The target is a pyridoxamine 5'-phosphate oxidase family protein from Rhodospirillales.

Target sequence: MAFSQQIKDLIFNAHKDHCVCMLATVGDDGPNISPKGSVIIYDDEHLAYWERSKKAALKNVQNDNRVVVMYSNKALAEGGGLDLPGGIIRFYGTAEIHERGEFRDKVRTMLQEREIDHEGAEEGFAVLIKLDRAVDMRGKPVN

Starting binder sequence: SEDFDFDSDFSEEEQKFVDDILNDVSGGAFQEFAKASGISLAKLEAFAIYLNAETDDDGDFTLAELARLYKERFGQ

Backbone model:
Amino acid sequence: MAFSQQIKDLIFNAHKDHCVCMLATVGDDGPNISPKGSVIIYDDEHLAYWERSKKAALKNVQNDNRVVVMYSNKALAEGGGLDLPGGIIRFYGTAEIHERGEFRDKVRTMLQEREIDHEGAEEGFAVLIKLDRAVDMRGKPVN
Amino acid sequence: SEDFDFDSDFSEEEQKFVDDILNDVSGGAFQEFAKASGISLAKLEAFAIYLNAETDDDGDFTLAELARLYKERFGQ
């Protein structure tokens, strides 16, 4: 199974397109939504993001690593030539934090300049999300 | 800017699907919060996207905090 280049580009450009991906986690303080401007499709079975802010989302993942990455692009929802109903993708998976090592090094090379320029980026962690499924608004796989 | 509509209501079908997706991850915590707060998950997500675009902030939101900010901006 493979993501199309179109889907890869949508996710890579989500922040630039003003529809930043959101990481949904659950922790002791209840449900949490975190904008993650660095989300990328790492390979056919993983997403990755760069965790530089190290706030509630990090704590939540360390306690319960089940996550949803939410992509919603309302401009695509209004129709047109794109085969993505509702402009919606939901990625389900389990997160794995890499504070150091080869996966961290590789994710760092994949960051956009905007993400590298953020305060705290040098000390960030790579988070890989092993995908259980990635679906559109009707539950159809997008990979 | 005040005509910049961030009211990104999903259609009824989209909203139901978005809600169902989160149930498996959270054991229903997201749905229970939306019901109690009176603000749909679709609106909370759209508001979070709006706040990120306005501030370019990689912040975290509990749903309680996000709902409070939403009501402060658009509520009573």

Every structure here was predicted, and every verdict on binding was computed from those structures rather than measured.

The first design made two replacements, F10E/D57L, and the predicted outcome for binding was a large decline. Binder Phe10 had rested against target Ser72, Lys74 and Ile88, while Asp57 had no steady partner. The variant could not be placed reliably on the target, so its contacts offered no explanation. The starting sequence remained the parent, the best design so far and the basis for the next.

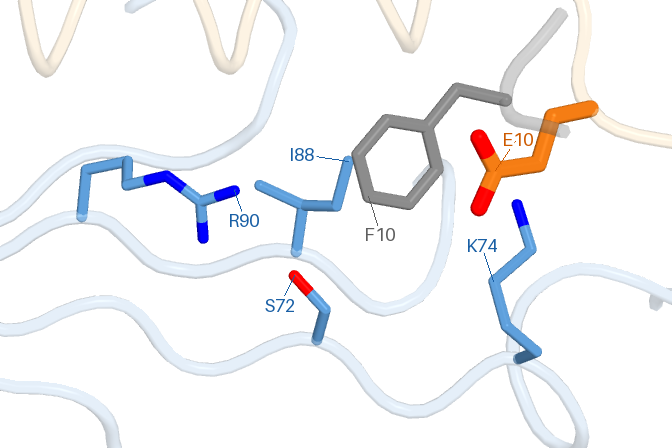
F10E laid onto the parent's pose near target Ser72, Lys74 and Ile88, with the old side chain gray, the new one orange and target residues blue. Each close-up shows one of several predicted models, with close polar atoms joined by dashes; the text goes by what most predictions agree on, which may be fewer bonds.

Predicted affinity after E45T/I49Q stood below that of the parent. In the binder's third helix, Thr45 still touched target Met70 but lacked the glutamate's hydrogen bond to Ser72 and salt bridge to Arg90. Gln49 kept the contact with target Met22 and added a hydrogen bond to the backbone of Val20. Binder Leu22 also left target Val68 and Met70, and neither replacement could be blamed alone.

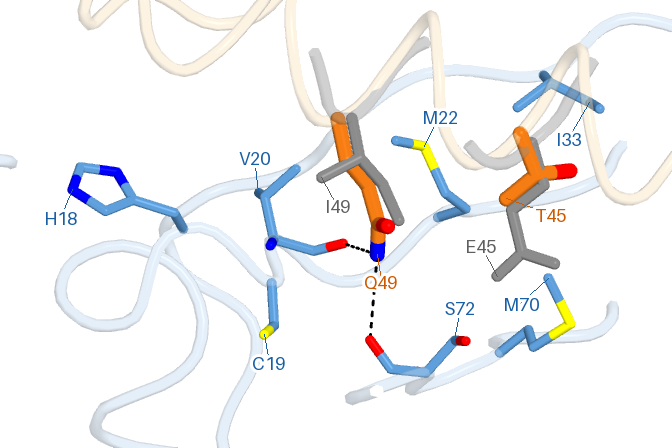
E45T and I49Q with target Val20, Met22, Met70 and Ser72.

With A29N, the complex was expected to form less readily. Ala29, in the binder's second helix, had only grazed target Pro31, and the asparagine variant had no dependable pose. A small side chain may suit this spot, but so faint a contact left the cause unclear.

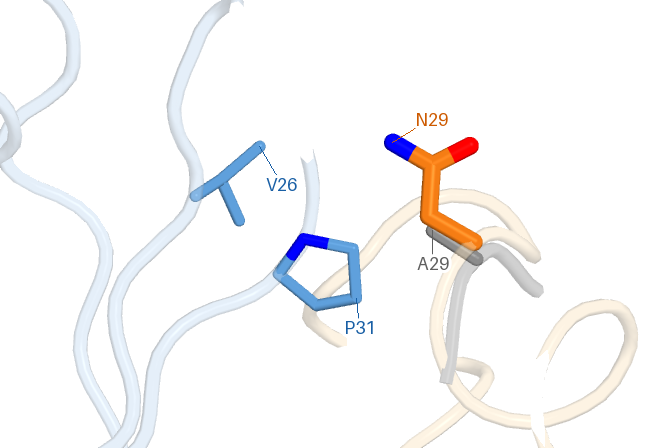
A29N beside target Val26 and Pro31.

The model suggested that I21M left affinity higher than before. Like the isoleucine, Met21 in the binder's first helix lay against target Arg90 and Tyr92, with a backbone hydrogen bond to the latter. Flexible, unbranched methionine may fit that surface more comfortably, though the visible gains were distant ones, including a salt bridge from binder Asp57 to target Arg52. This design became the parent.

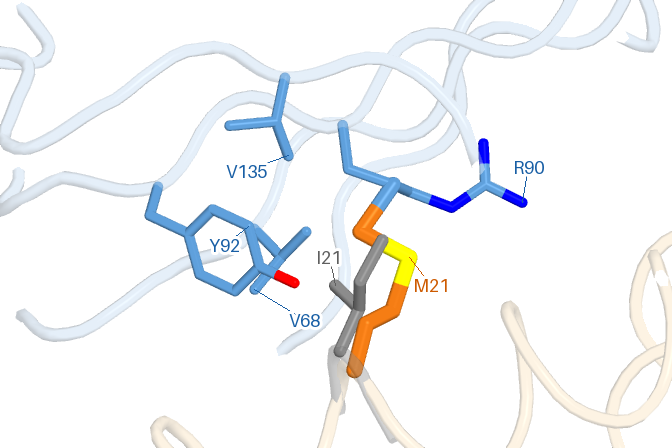
I21M among target Val68, Arg90, Tyr92 and Val135.

Set against that parent, G59Y was computed to bind more weakly. Gly59, in a binder loop, had shared a backbone hydrogen bond with target Pro35, which the tyrosine merely brushed. Neighboring Asp60 also lost its hydrogen bond to target Asn32, suggesting that the bulky ring nudged the loop out of place.

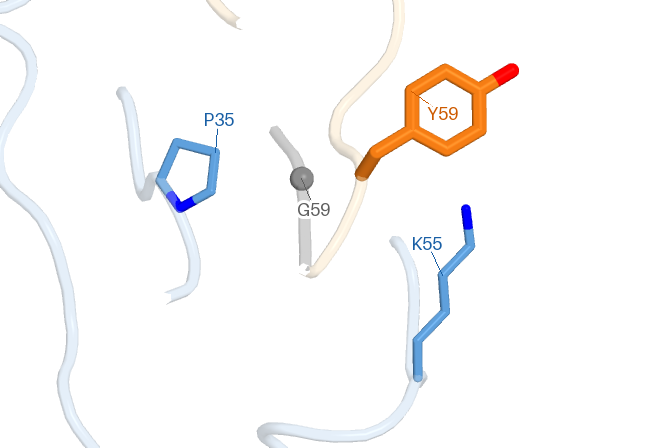
G59Y near target Pro35 and Lys55.

Carrying F17A/N52Y, the binder was predicted to attach much more firmly. Phe17 had lain against target Ile88, Asp136 and Met137, whereas the smaller Ala17 met Arg90 and Met137. Nearby, binder Val18 and Met21 picked up target Met70 and Val68, respectively, as though the first helix had settled closer.

In the third helix, Tyr52 kept the asparagine's contacts with target Val20 and Pro35, reached His15 and Gly37, and hydrogen-bonded to Arg114. Tyrosine offers both a broad ring and a polar tip, a plausible match for this mixed surface. Neither replacement was tested alone, and both were carried forward.

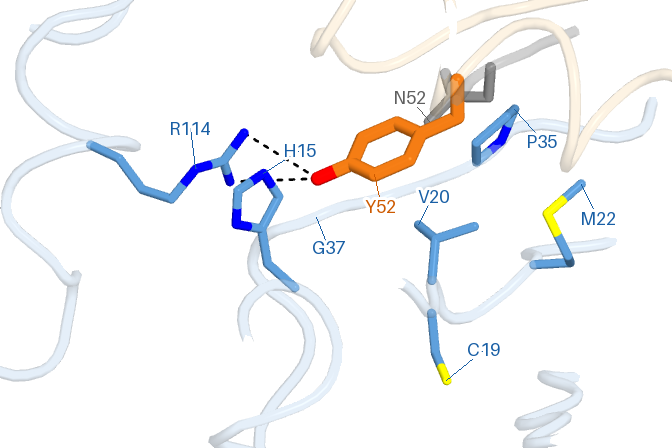
N52Y with target His15, Val20, Pro35, Gly37 and Arg114.

The next replacement was V25E, and the computed result was a steep decline in binding. Binder Val25 had nestled against the target strand from Arg66 to Val68, with a backbone hydrogen bond to Arg66. The glutamate instead met target Tyr92 and paired with Arg133, while binder Asp24 lost its own salt bridge to that arginine. The new charge apparently displaced an existing pair at the cost of good packing.

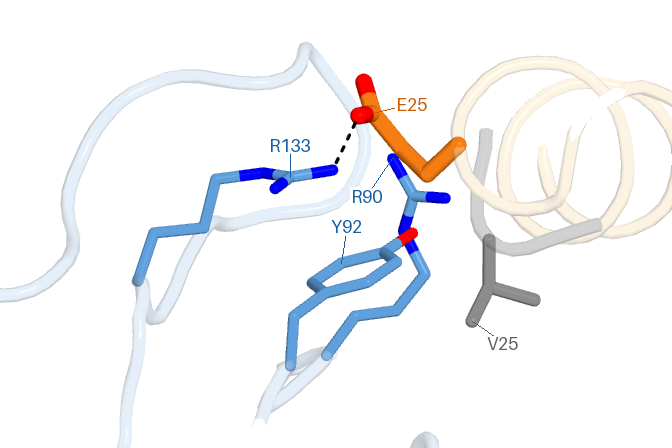
V25E near target Arg90, Tyr92 and Arg133, with the old binder laid onto the new pose.

Modelled affinity after D24P fell far below the parent's. The proline still touched target Tyr92 but could not replace the aspartate's salt bridge to Arg133. Proline also lacks the amide hydrogen that helices rely on, and a distorted first helix might explain why binder Glu13 and Glu14 lost packing too.

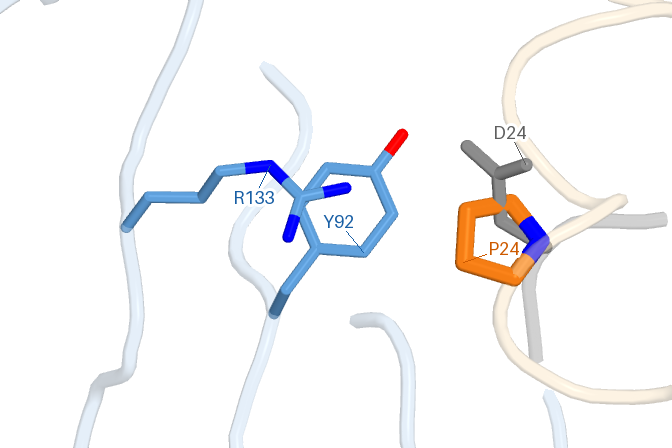
D24P beside target Tyr92 and Arg133.

Once the binder underwent F10Y/E14L, its complex was predicted to form far less readily. Phe10 had touched target Met70 in the parent, but Tyr10 found no lasting partner. Leu14 retained target Ile88 while giving up the glutamate's contacts with Gly86 and Met137 and its salt bridge to Lys74. Either loss could have loosened this end of the binder.

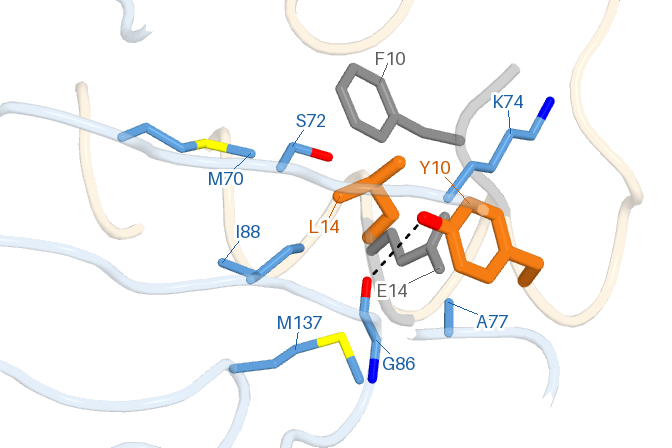
F10Y and E14L with target Met70, Lys74, Gly86, Ile88 and Met137.

According to the model, G59M left affinity about where it was. Unlike tyrosine at this binder position, methionine preserved the backbone hydrogen bond to target Pro35, and it also leaned on that proline. The position evidently could accept a side chain if the bond survived. A few contacts elsewhere slipped, and the parent kept its glycine.

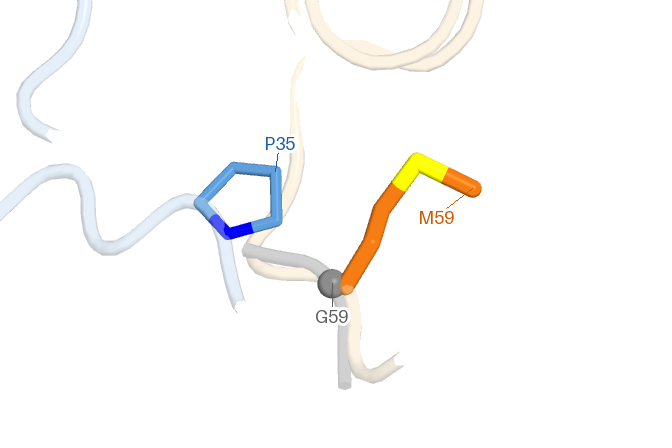
G59M next to target Pro35.

F30K versus the parent came out roughly equivalent in predicted binding. Binder Phe30 had covered target Ala24, Thr25, Val26, Pro31 and Ile33, while the lysine held on to none of them. Binder Leu22 and Val25 gained contacts with target Pro31 and Val26, respectively, which may have compensated. The replacement was not retained.

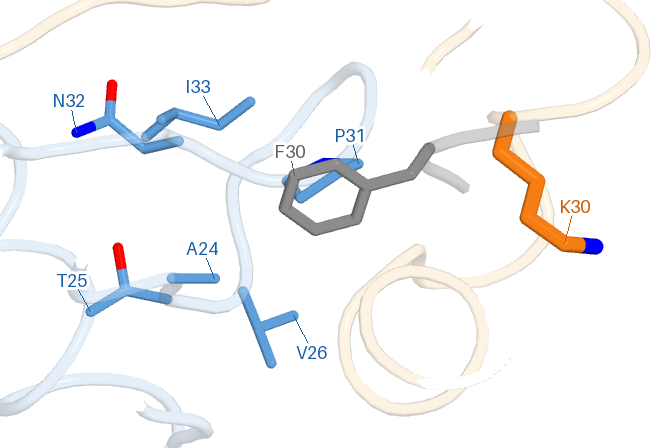
F30K with target Ala24, Thr25, Val26, Pro31 and Ile33.

With E45V, the binder was expected to hold the target more firmly. In this parent, Glu45 lay against target Met22 and Met70 without the polar bonds it had made in the starting design. Valine touched only Met22, so the benefit probably came from removing an unpaired charge from a greasy patch. Val45 joined the parent.

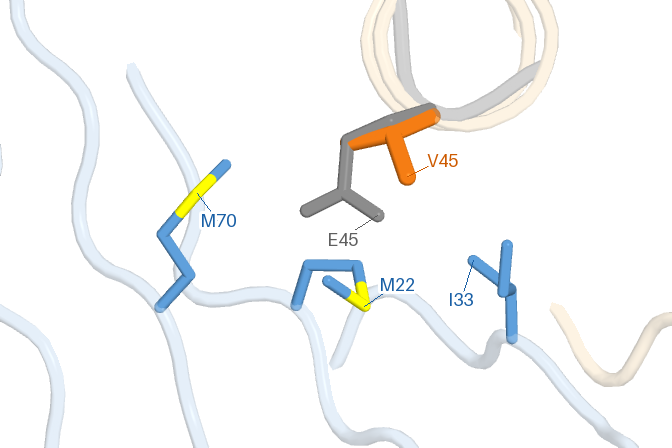
E45V near target Met22, Ile33 and Met70.

The binder next received F61I/T62F, and predicted binding declined sharply. Phe61 had made backbone hydrogen bonds to target Asn32 and Ile33 while resting on Pro35, but Ile61 only skimmed the first two. Phe62 reached target Ala56, where the threonine had made only glancing contacts around Pro31. Binder Gly59 also lost its bond to target Pro35, suggesting that the pair pulled the loop out of alignment.

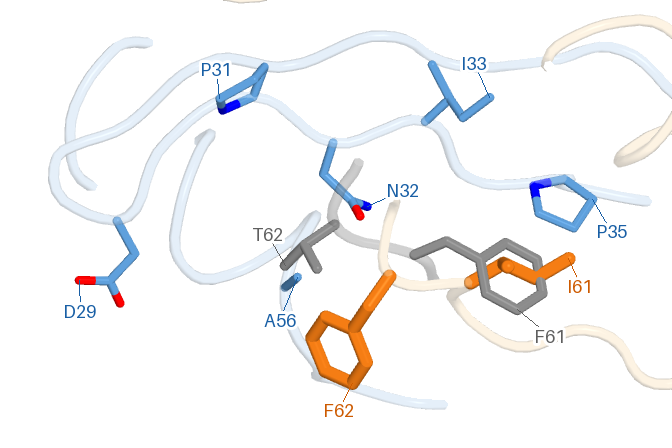
F61I and T62F with target Asn32, Ile33, Pro35 and Ala56.

Computed affinity after D60L was lower than the parent's. Binder Asp60 had hydrogen-bonded to target Asn32 and to the backbone of Ala56 and Ala57. A carboxylate is well suited to accepting bonds from backbone amides. Leucine, though similar in shape, has no such acceptor and was left just grazing target Lys55.

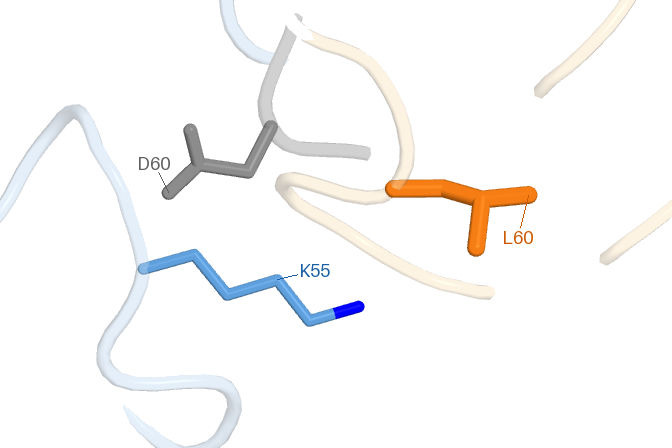
D60L near target Lys55, with the old binder laid onto the new pose.

Given D58P, the binder was modelled as forming its complex less readily. Asp58 had touched target Lys36, hydrogen-bonded to the backbone of Gly37 and formed a salt bridge with Arg52. Proline kept none of these, and backbone bonds from binder Gly59 and Phe61 disappeared too. Those losses seemingly outweighed any relief from removing a negative charge near target Glu115.

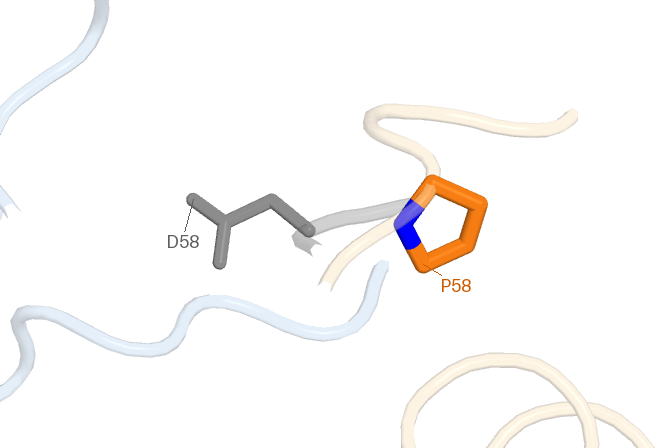
D58P with the old binder laid onto the new pose and no target residue close enough to draw.

The model indicated that A29L left affinity lower than before. The leucine traded alanine's faint contact with target Pro31 for an equally faint one with Asp28, while binder Ala17 and Met21 lost interactions with target Arg90. Together with the asparagine result, this suggested that extra bulk here, polar or not, disturbed how the binder sat.

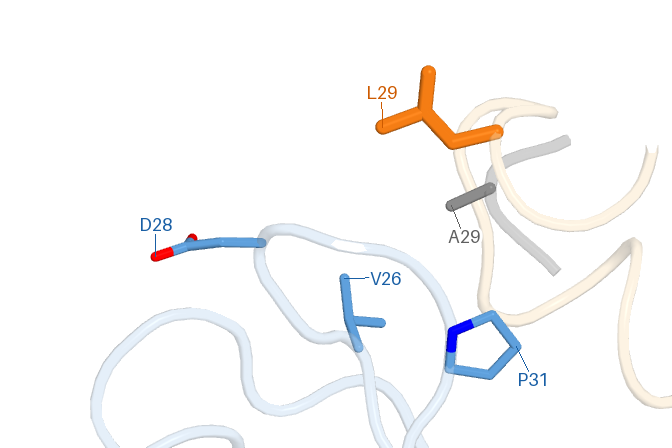
A29L beside target Val26, Asp28 and Pro31.

Compared with the parent, F61I alone was predicted to be weaker. The isoleucine again lost the backbone bonds to target Asn32 and Ile33, and those from binder Gly59 and Leu63 went as well. The phenylalanine ring on target Pro35 may hold this whole stretch in line. The drop was smaller than with F61I/T62F, implying that T62F had added to the harm in that pair.

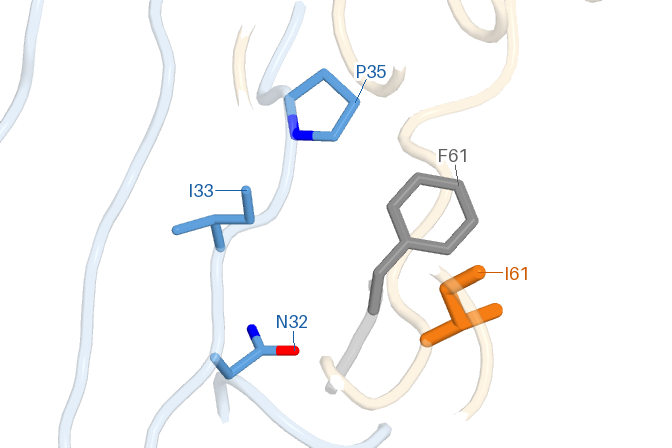
F61I with target Asn32, Ile33 and Pro35.

Bearing F61V/L66V, the binder was expected to attach far less firmly. Val61 made only fleeting contact with target Asn32 and Ile33, and Val66, in the binder's fourth helix, no longer reached Ile33 as leucine had. Shortening both side chains probably stripped support from the same patch, though their separate shares were unknown.

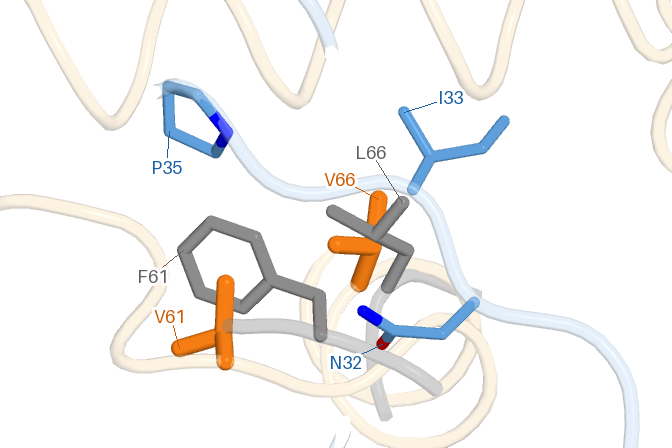
F61V and L66V near target Asn32, Ile33 and Pro35.

The replacement L63V brought a predicted decline in binding. Binder Leu63 had touched target Pro31 and Ile33 and shared a backbone hydrogen bond with Pro31. Valine kept only the packing against the proline. Being shorter and branched nearer the backbone, it seemed unable to span both residues.

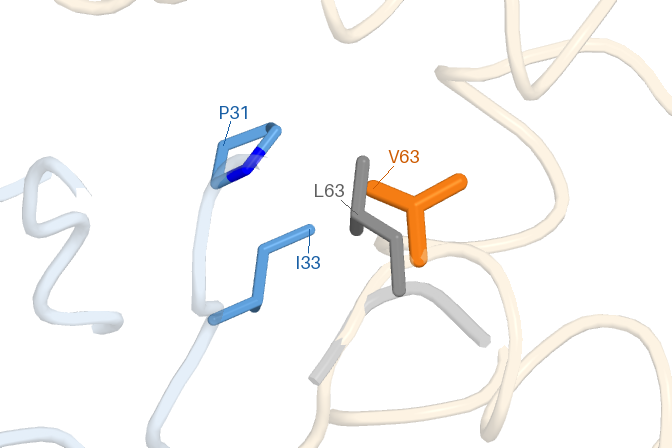
L63V beside target Pro31 and Ile33.

The best design overall carried F17A/I21M/E45V/N52Y and was predicted to bind far better than the starting sequence.

Final binder sequence: SEDFDFDSDFSEEEQKAVDDMLNDVSGGAFQEFAKASGISLAKLVAFAIYLYAETDDDGDFTLAELARLYKERFGQ

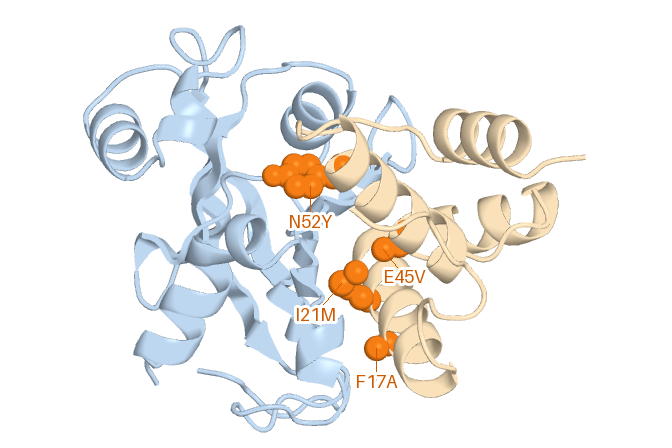
The whole final complex, with the target pale blue, the binder pale orange and the side chains that differ from the start as orange spheres.

The predictions favored a binder whose residues 58 to 63 followed the target from Pro31 to Gly37, held by backbone hydrogen bonds at positions 59, 61 and 63. That stretch did best with aspartates at 58 and 60 for polar bonds, phenylalanine at 61 against target Pro35, and leucine at 63 reaching target Ile33. Proline at 58, leucine at 60, tyrosine at 59 and beta-branched residues at 61 or 63 were all disfavored.

Along the binder's first helix, the models preferred methionine at 21 and valine at 25 against the target strands bearing Val68 and Tyr92, with aspartate at 24 paired to target Arg133. Proline at 24 and glutamate at 25 were very costly, as were both paired replacements that removed Phe10. Elsewhere on the binder, they favored a small nonpolar residue at 45 beside target Met22, and the combination of alanine at 17 with tyrosine at 52. Lysine at 30 and methionine at 59 were tolerated without predicted gain, while position 29 was best left small.